# Minibinder substitutions against a Drosophila heat shock protein

The target is heat shock protein 67B2-like isoform X2 from Drosophila kikkawai.

Target sequence: MLLQRFLMASRAHLAKKPQILTLIFHKGNMKRFFGRQEPTAIELVDYEYVKKLPCEPQKLLVDVREPNELEESGQIPTSINIPLAQVCQELVASKQIFECNYGRKRPELDTEIIFHCRSGKRSLQAAEVAVALGFRNVKNYEGSWLDWAKNEGLSS

Starting minibinder sequence: MSEIEKLFEEKKELIKSSKTKEEAFKAMNQFYKEAIKLSGGDYDDPEVSKNVVELAKIIKKKYYKNQ

Predicted complex (target, then binder):
């Protein structure tokens, strides 16, 4: 069961609504914003969502752990590694430099970006950096590496 | 003022006075590296990562708001 103290709440909507309602829990209060007003919600995704990403090359999975953590544990298929403190710089880098470094197109502002780390804490902060930079479709794999390893049958 | 808050204010001022975005990014990376040490090596310390977000907002405002 997901804890919703400060996590997003989402509503299923039929297409063509004149505005998008984004619900954000903050310190036990819900704030409602109409249209494209701030703040932008960060959607949480689970293992089943992330497992499908190899079939969805338009989406970008970003592992914000430090490189030594990947060396010790491994990484999720299709992920690129951008340590948390480098996320701001890399998301605004030239498209040529980004593609050279990661083998992927630098995301556009409407590209779906999913962040993860070890336990979901650093990746939530990375998602907030992306939102601050103007990215509009940002998600957090809250269970992150720990959840991935459990579901893949990797010992932790 | 805590050591992490003192470090944050120092790096914030370096970013505000920076002459290039490369200098600003360097200051933010230095904040993160040193703040992790001050937290006892806790990569998941939210006070460390929250301050990275604040520095990123300052860099965006200074270098990317009105390209």
């Amino acid at each position: 069961m997901l804890l919703q103290r400060f996590l997003m709440a989402s509503r299923a909507h039929l297409a063509k609504k004149p505005q998008i309602l984004t619900l954000i829990f903050h310190k036990g209060n819900m704030k409602r914003f109409f249209g494209r007003q701030e703040p932008t919600a960060i959607e949480l995704v689970d293992y089943e969502y992330v497992k499908k990403l190899p079939c969805e090359p338009q989406k970008l999975l970003v592992d914000v752990r430090e490189p030594n953590e990947l060396e010790e544990s491994g990484q999720i298929p299709t992920s690129i590694n951008i340590p948390l403190a480098q996320v701001c710089q890399e998301l605004v880098a030239s498209k040529q430099i980004f593609e050279c470094n990661y083998g992927r197109k630098r995301p556009e502002l409407d590209t779906e970006i999913i962040f993860h780390c070890r336990s979901g804490k650093r990746s939530l902060q990375a998602a907030e950096v992306a939102v601050a930079l103007g990215f509009r479709n940002v998600k957090n794999y809250e269970g992150s590496w720990l959840d991935w390893a459990k579901n893949e049958g990797l010992s932790s | 003022m805590s050591e992490i808050e003192k470090l944050f204010e120092e790096k914030k001022e370096l970013i505000k006075s920076s002459k290039t975005k490369e200098e600003a990014f360097k200051a933010m990376n230095q904040f993160y590296k040193e703040a992790i040490k001050l937290s006892g090596g806790d990569y998941d310390d939210p006070e460390v990562s929250k301050n990275v977000v604040e520095l990123a907002k300052i860099i965006k405002k200074k270098y990317y708001k009105n390209q």

All structures and binding outcomes described here are computational predictions, and none has been measured.

## D44L

The first mutant replaces Asp44, a binder loop residue that forms a salt bridge with target Arg122, hydrogen-bonds to Ser119 and lies against Lys121. The prediction for D44L is that binding goes down. The mutant cannot be placed reliably on the target. Leucine has neither a charge nor a side-chain hydrogen-bond acceptor, so it probably leaves this basic patch without a partner. Asp44 stays.

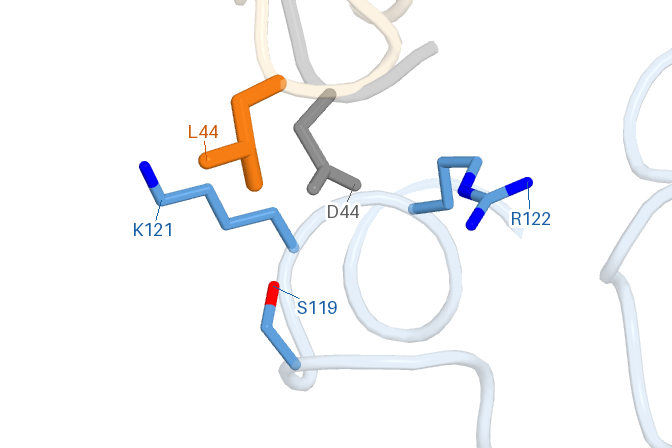
D44L near target Ser119, Lys121 and Arg122, with the mutant superposed on the earlier pose; the old side chain is gray, the new one orange and target residues blue. Dashes in these pictures mark polar contacts in a single prediction; the text counts only contacts that most of the models share.

## S49T

Ser49, in the binder's third helix, rests against target Gln125. The predicted interaction between the target and the S49T mutant suffers, and no dependable binding arrangement emerges. Threonine keeps the hydroxyl and adds only a methyl group, so the contacts offer no clear explanation. The starting design is retained.

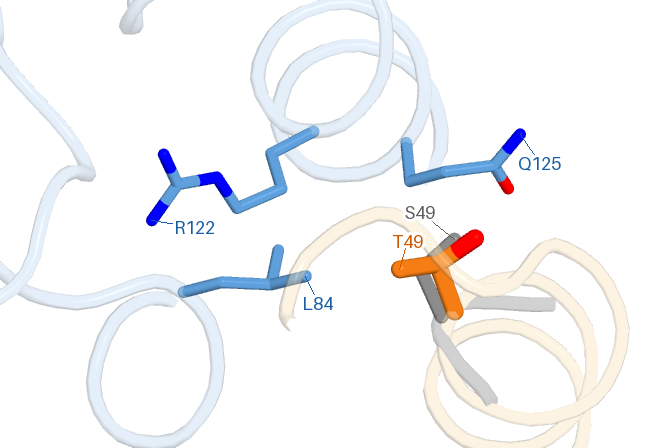
S49T with target Leu84, Arg122 and Gln125.

## Y43Q

The binder's loop residue Tyr43 contacts target Glu66, Glu69 and Arg122. With Y43Q, the binder is expected to bind less tightly. Its position on the target becomes uncertain. Glutamine is smaller and neutral, and may give up the ring's contact surface without offering these charged residues enough in return. The substitution is dropped.

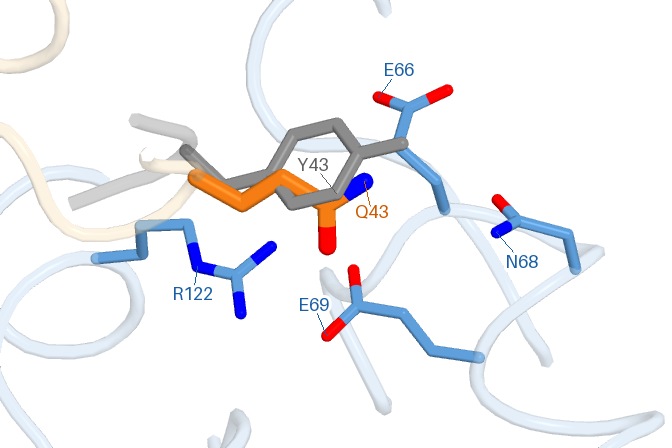
Y43Q with target Glu66, Asn68, Glu69 and Arg122.

## I58V

Ile58 belongs to the binder's third helix and makes no persistent contact with the target. For I58V, predicted binding is up. Val58 does not engage the target either, so the contacts do not explain the gain, although removing a methylene could alter how the binder's own helices settle together. This mutant becomes the best design so far.

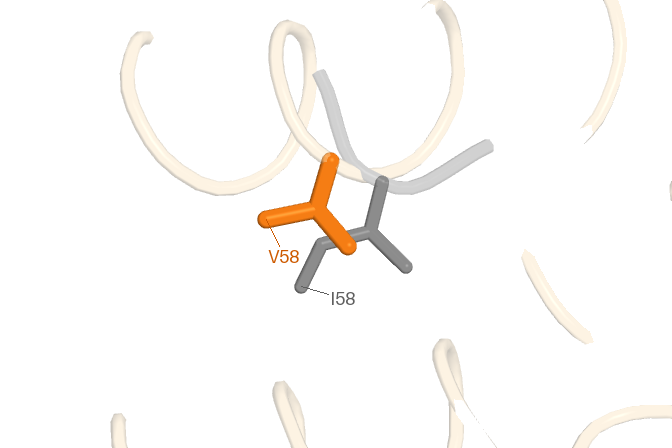
I58V, with no target residue close enough to be drawn.

## Y32W

Tyr32, in the binder's second helix, lies against target Leu84 and Ala85. The modelled interaction with the Y32W mutant suffers greatly, and the complex has no well-defined arrangement. The larger indole may not fit where the tyrosine ring meets the target helix, and the tyrosine hydroxyl is lost as well. Tyr32 is kept.

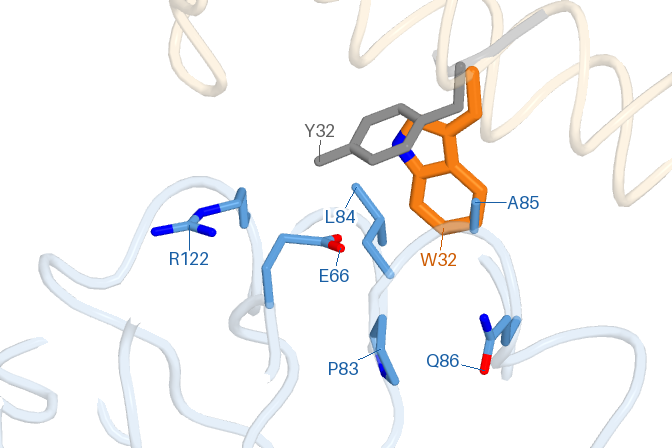
Y32W, superposed on the earlier pose, with target Glu66, Pro83, Leu84, Ala85, Gln86 and Arg122.

## F25K, S49H and K50Q

This mutant alters three binder residues. Phe25 in the second helix covers target Cys88 and Gln89, while in the third helix Ser49 contacts target Gln125 and Lys50 only grazes it. With F25K, S49H and K50Q, the binder is expected to bind far less tightly. No trustworthy complex is obtained. A charge in place of the phenyl ring or extra bulk at position 49 could each be harmful, but their effects cannot be separated. None of the three is kept.

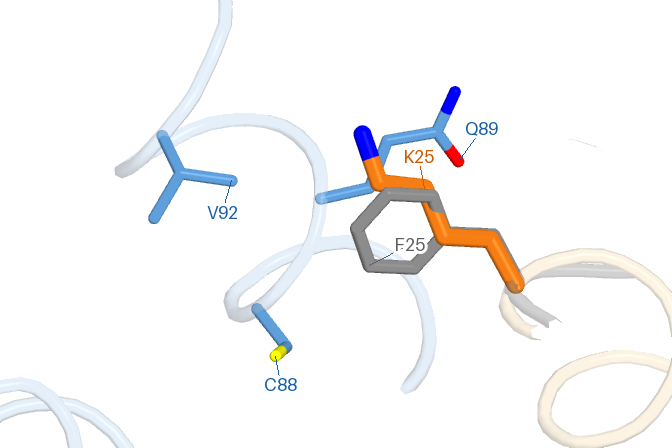
F25K, superposed on the earlier pose, with target Cys88, Gln89 and Val92.

## K57L

Lys57, in the binder's third helix, makes only glancing contact with target Ala132. Predicted binding for K57L is down. Leu57 nevertheless sits more fully against Ala132, and binder Phe25 gains contact with target Val92. These additions do not account for the decline, and they show that more nonpolar contact need not improve a design. Lys57 stays.

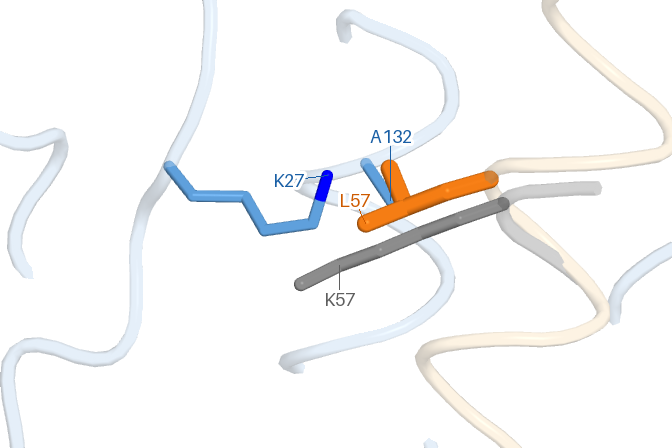
K57L with target Lys27 and Ala132.

## F25H, K50E and Y64H

Binder Phe25 contacts target Cys88 and Gln89, Lys50 brushes target Gln125, and Tyr64, in the binder's C-terminal loop, rests on target Val92. The computed interaction with the F25H, K50E and Y64H mutant suffers.

His25 and Glu50 preserve their predecessors' contacts, and binder Lys60 gains packing against target Ala132, but His64 no longer holds on to Val92. Smaller, more polar rings may suit the surface around target Cys88 and Val92 less well, although no single substitution can be blamed. The best design so far still carries only I58V.

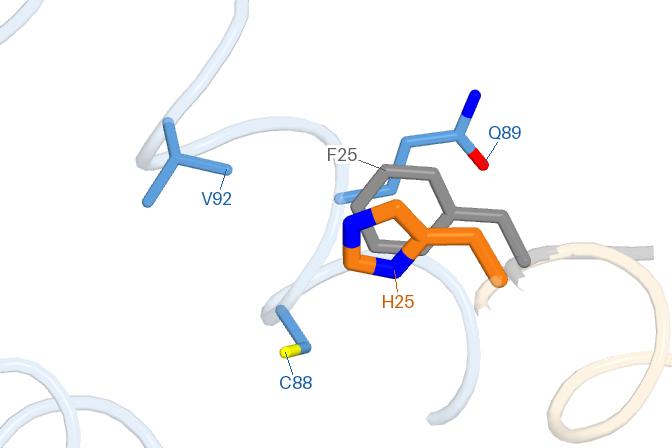
F25H with target Cys88, Gln89 and Val92.

## Y64W

Here binder Tyr64, which contacts target Val92, is replaced on its own. With Y64W, the binder is expected to bind less tightly. Trp64 still reaches Val92, binder Phe25 now touches it too, and binder Lys60 gains packing against target Ala132. The contacts give no evident reason for the loss, but a larger ring brings no predicted advantage here. Tyr64 is retained.

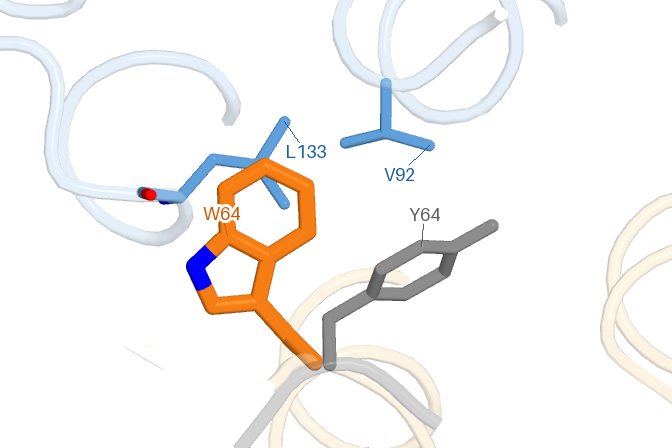
Y64W with target Val92 and Leu133.

## A56M

Ala56, in the binder's third helix, nestles against target Cys88 and Val129. The prediction for A56M is that binding falls sharply. The mutant has no reliable placement on the target. Alanine's methyl group probably fills the available room, so a much longer side chain would hold the helices of the two proteins apart. Ala56 stays.

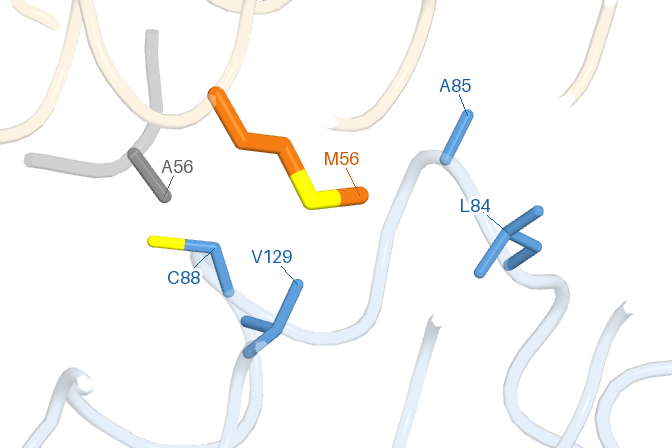
A56M with target Leu84, Ala85, Cys88 and Val129.

## S49T in the I58V background

Binder Ser49, which contacts target Gln125, is again changed to threonine, now with Val58 present. The predicted interaction between the target and this mutant benefits. Thr49 keeps the Gln125 contact and also reaches target Leu84, plausibly through its added methyl group.

The same substitution was unfavorable in the starting design, which differs only at position 58. Its value may therefore depend on small shifts within the binder, or the reversal may reflect variability in the predictions. The best design so far now carries S49T and I58V.

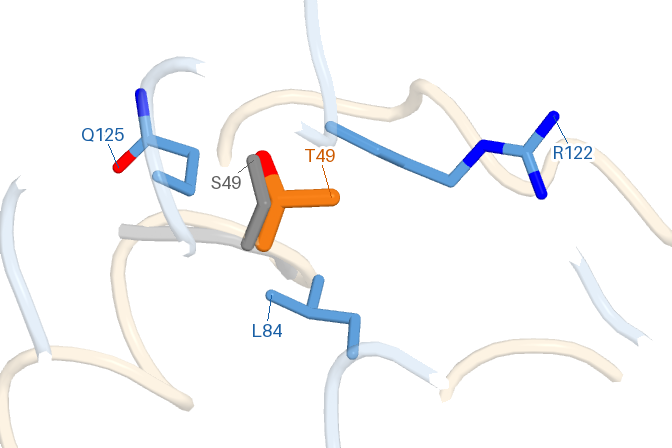
S49T in the Val58 background, with target Leu84, Arg122 and Gln125.

## Y43K

This mutant returns to binder Tyr43, which lies against target Glu66, Glu69 and Arg122. With Y43K, the binder is expected to bind much more tightly. Lys43 touches the same residues, and binder Asn29 gains contact with target Ala85.

A positive charge near the target's glutamates is a likely reason, although no salt bridge to them is modelled. That would also fit the poor result with neutral glutamine, which was tried in an earlier background. Y43K joins the best design so far.

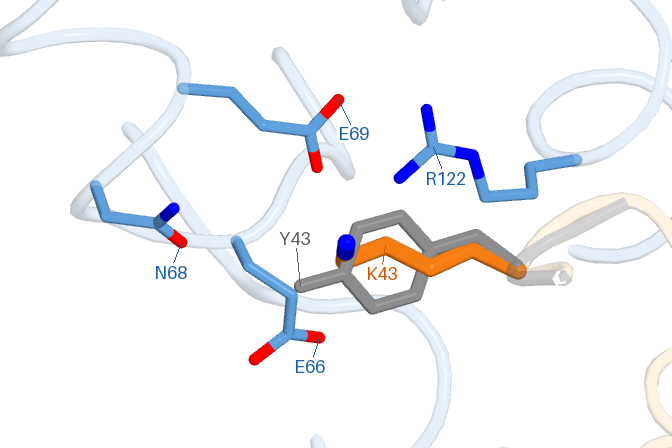
Y43K with target Glu66, Asn68, Glu69 and Arg122.

## K43R, D44L and K50Q

In the binder loop, Lys43 contacts target Glu66, Glu69 and Arg122, while Asp44 lies against target Lys121 and forms the salt bridge with Arg122. Binder Lys50 skims target Gln125. For K43R, D44L and K50Q together, predicted binding is far down.

The binder's placement is no longer credible. Loss of the salt bridge is a likely contributor, since D44L was also unfavorable alone. The mutant says little about arginine at position 43 or glutamine at position 50 individually, and all three substitutions are discarded.

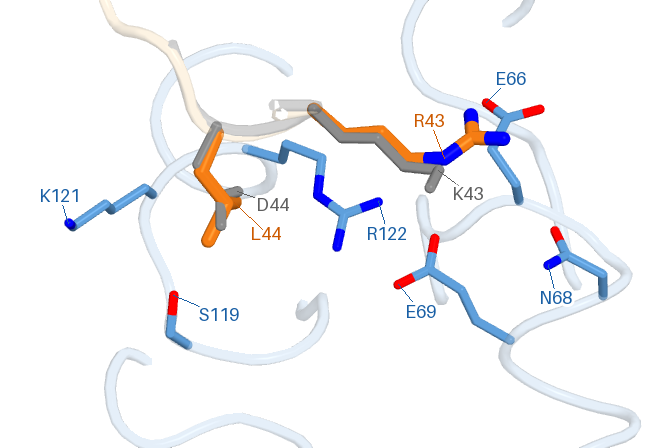
K43R and D44L, superposed on the earlier pose, with target Glu66, Asn68, Glu69, Ser119, Lys121 and Arg122.

## F25L, A35F and A56W

Binder Phe25 contacts target Cys88 and Gln89, Ala35 in the second helix has no regular target partner, and Ala56 meets target Cys88 and Val129. The modelled interaction with the F25L, A35F and A56W mutant suffers severely.

The binder adopts a different orientation, with Leu25 now against target Glu128 and Ala132. Trp56 still touches Cys88 and Val129, and Phe35 stays out of the interface. Bulk at position 56 may force the rearrangement, in line with A56M, but the other substitutions could contribute. None is carried forward.

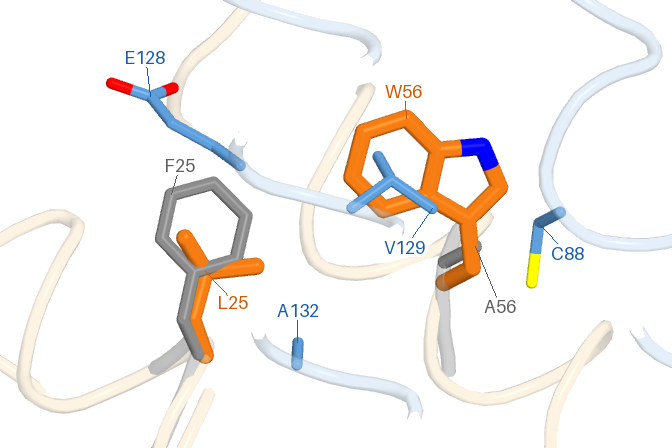
F25L and A56W, with the old binder superposed on the new pose, beside target Cys88, Glu128, Val129 and Ala132.

## S17N, N29K and A35G

Binder Ser17, in the first helix, and Ala35 have no lasting contact with the target, whereas Asn29 in the second helix touches target Ala85. With S17N, N29K and A35G, the binder is expected to bind more tightly.

Lys29 keeps the Ala85 contact, extends along target Gln86 and hydrogen-bonds to target Gln89. Asn17 and Gly35 remain outside the interface. Lysine's longer reach offers a plausible explanation, but the gain belongs to the set, as none of the substitutions is tested alone. All three enter the best design so far.

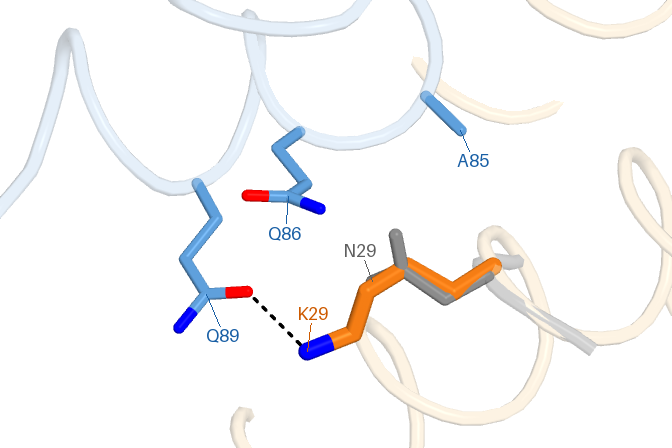
N29K with target Ala85, Gln86 and Gln89.

## V52I

Val52, in the binder's third helix, contacts target Leu84. Predicted binding for V52I is essentially flat. Ile52 keeps that contact and adds one with target Ala85. The site appears to have room for an extra methylene without gaining appreciably from it. Val52 is retained.

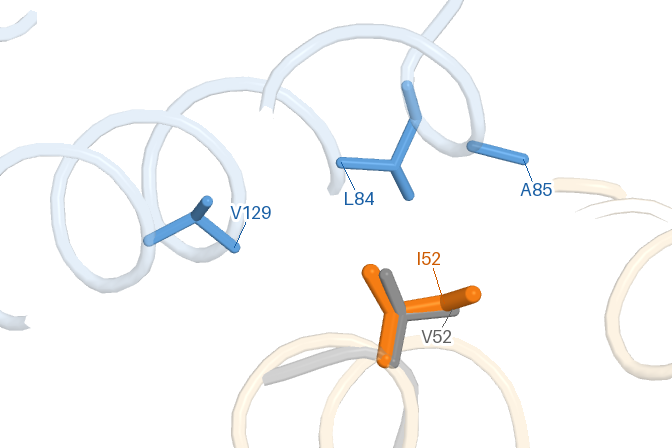
V52I with target Leu84, Ala85 and Val129.

## K50I

Binder Lys50 has only marginal contact with target Gln125. The computed interaction between the target and the K50I mutant is largely unaffected. Ile50 grazes Gln125 just as lightly, which suggests that neither charge nor hydrophobicity matters much at this peripheral position. Lys50 stays.

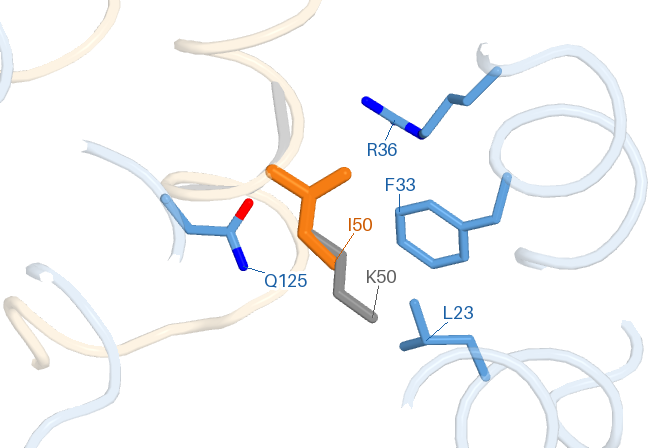
K50I, with the old binder superposed on the new pose, beside target Leu23, Phe33, Arg36 and Gln125.

## The final design

The best design overall carries S17N, N29K, A35G, Y43K, S49T and I58V. It is predicted to bind much better than the starting design, and its interface is modelled with confidence.

Final sequence: MSEIEKLFEEKKELIKNSKTKEEAFKAMKQFYKEGIKLSGGDKDDPEVTKNVVELAKVIKKKYYKNQ

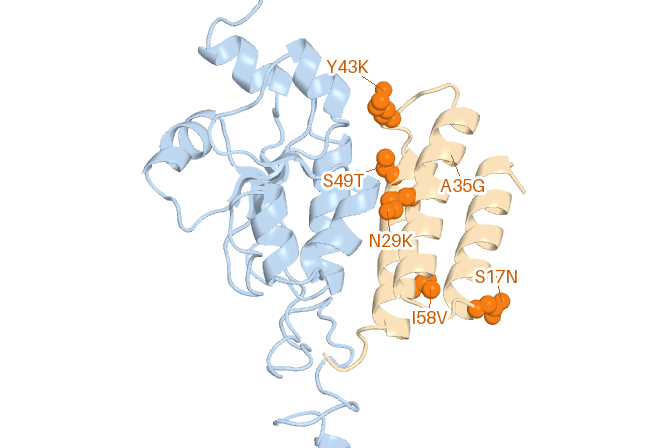
The final complex, with the target in pale blue, the binder in pale orange and side chains that differ from the start as orange spheres.

## What the target wants from a binder

The predictions favor a close fit of the binder's second and third helices against the target helices bearing Leu84 to Val92 and Gln125 to Leu133. Binder Phe25, Met28 and Tyr32 cover the region around target Leu84, Ala85 and Cys88, and Tyr64 rests on target Val92. Opposite target Cys88 and Val129, binder position 56 appears to need a side chain as small as alanine. Binder Val53 adds packing on target Val129, and position 52 accepts valine or isoleucine. With Val58 present, threonine is preferred at position 49, where it spans target Leu84 and Gln125.

Around this core, the predictions favor matched polar partners: binder Lys43 beside target Glu66 and Glu69, and binder Asp44 paired with target Arg122. Binder Lys60 hydrogen-bonds to the backbone of target Ala132, and Lys29, introduced with two other substitutions, to target Gln89. Position 50 tolerates lysine or isoleucine.

The predictions disfavor bulk at binder position 56, tryptophan at 32 or 64, glutamine at 43, and leucine at 44 or 57. Every mutant lacking Phe25 also fares worse, though always with other substitutions present, so keeping that ring is the cautious choice.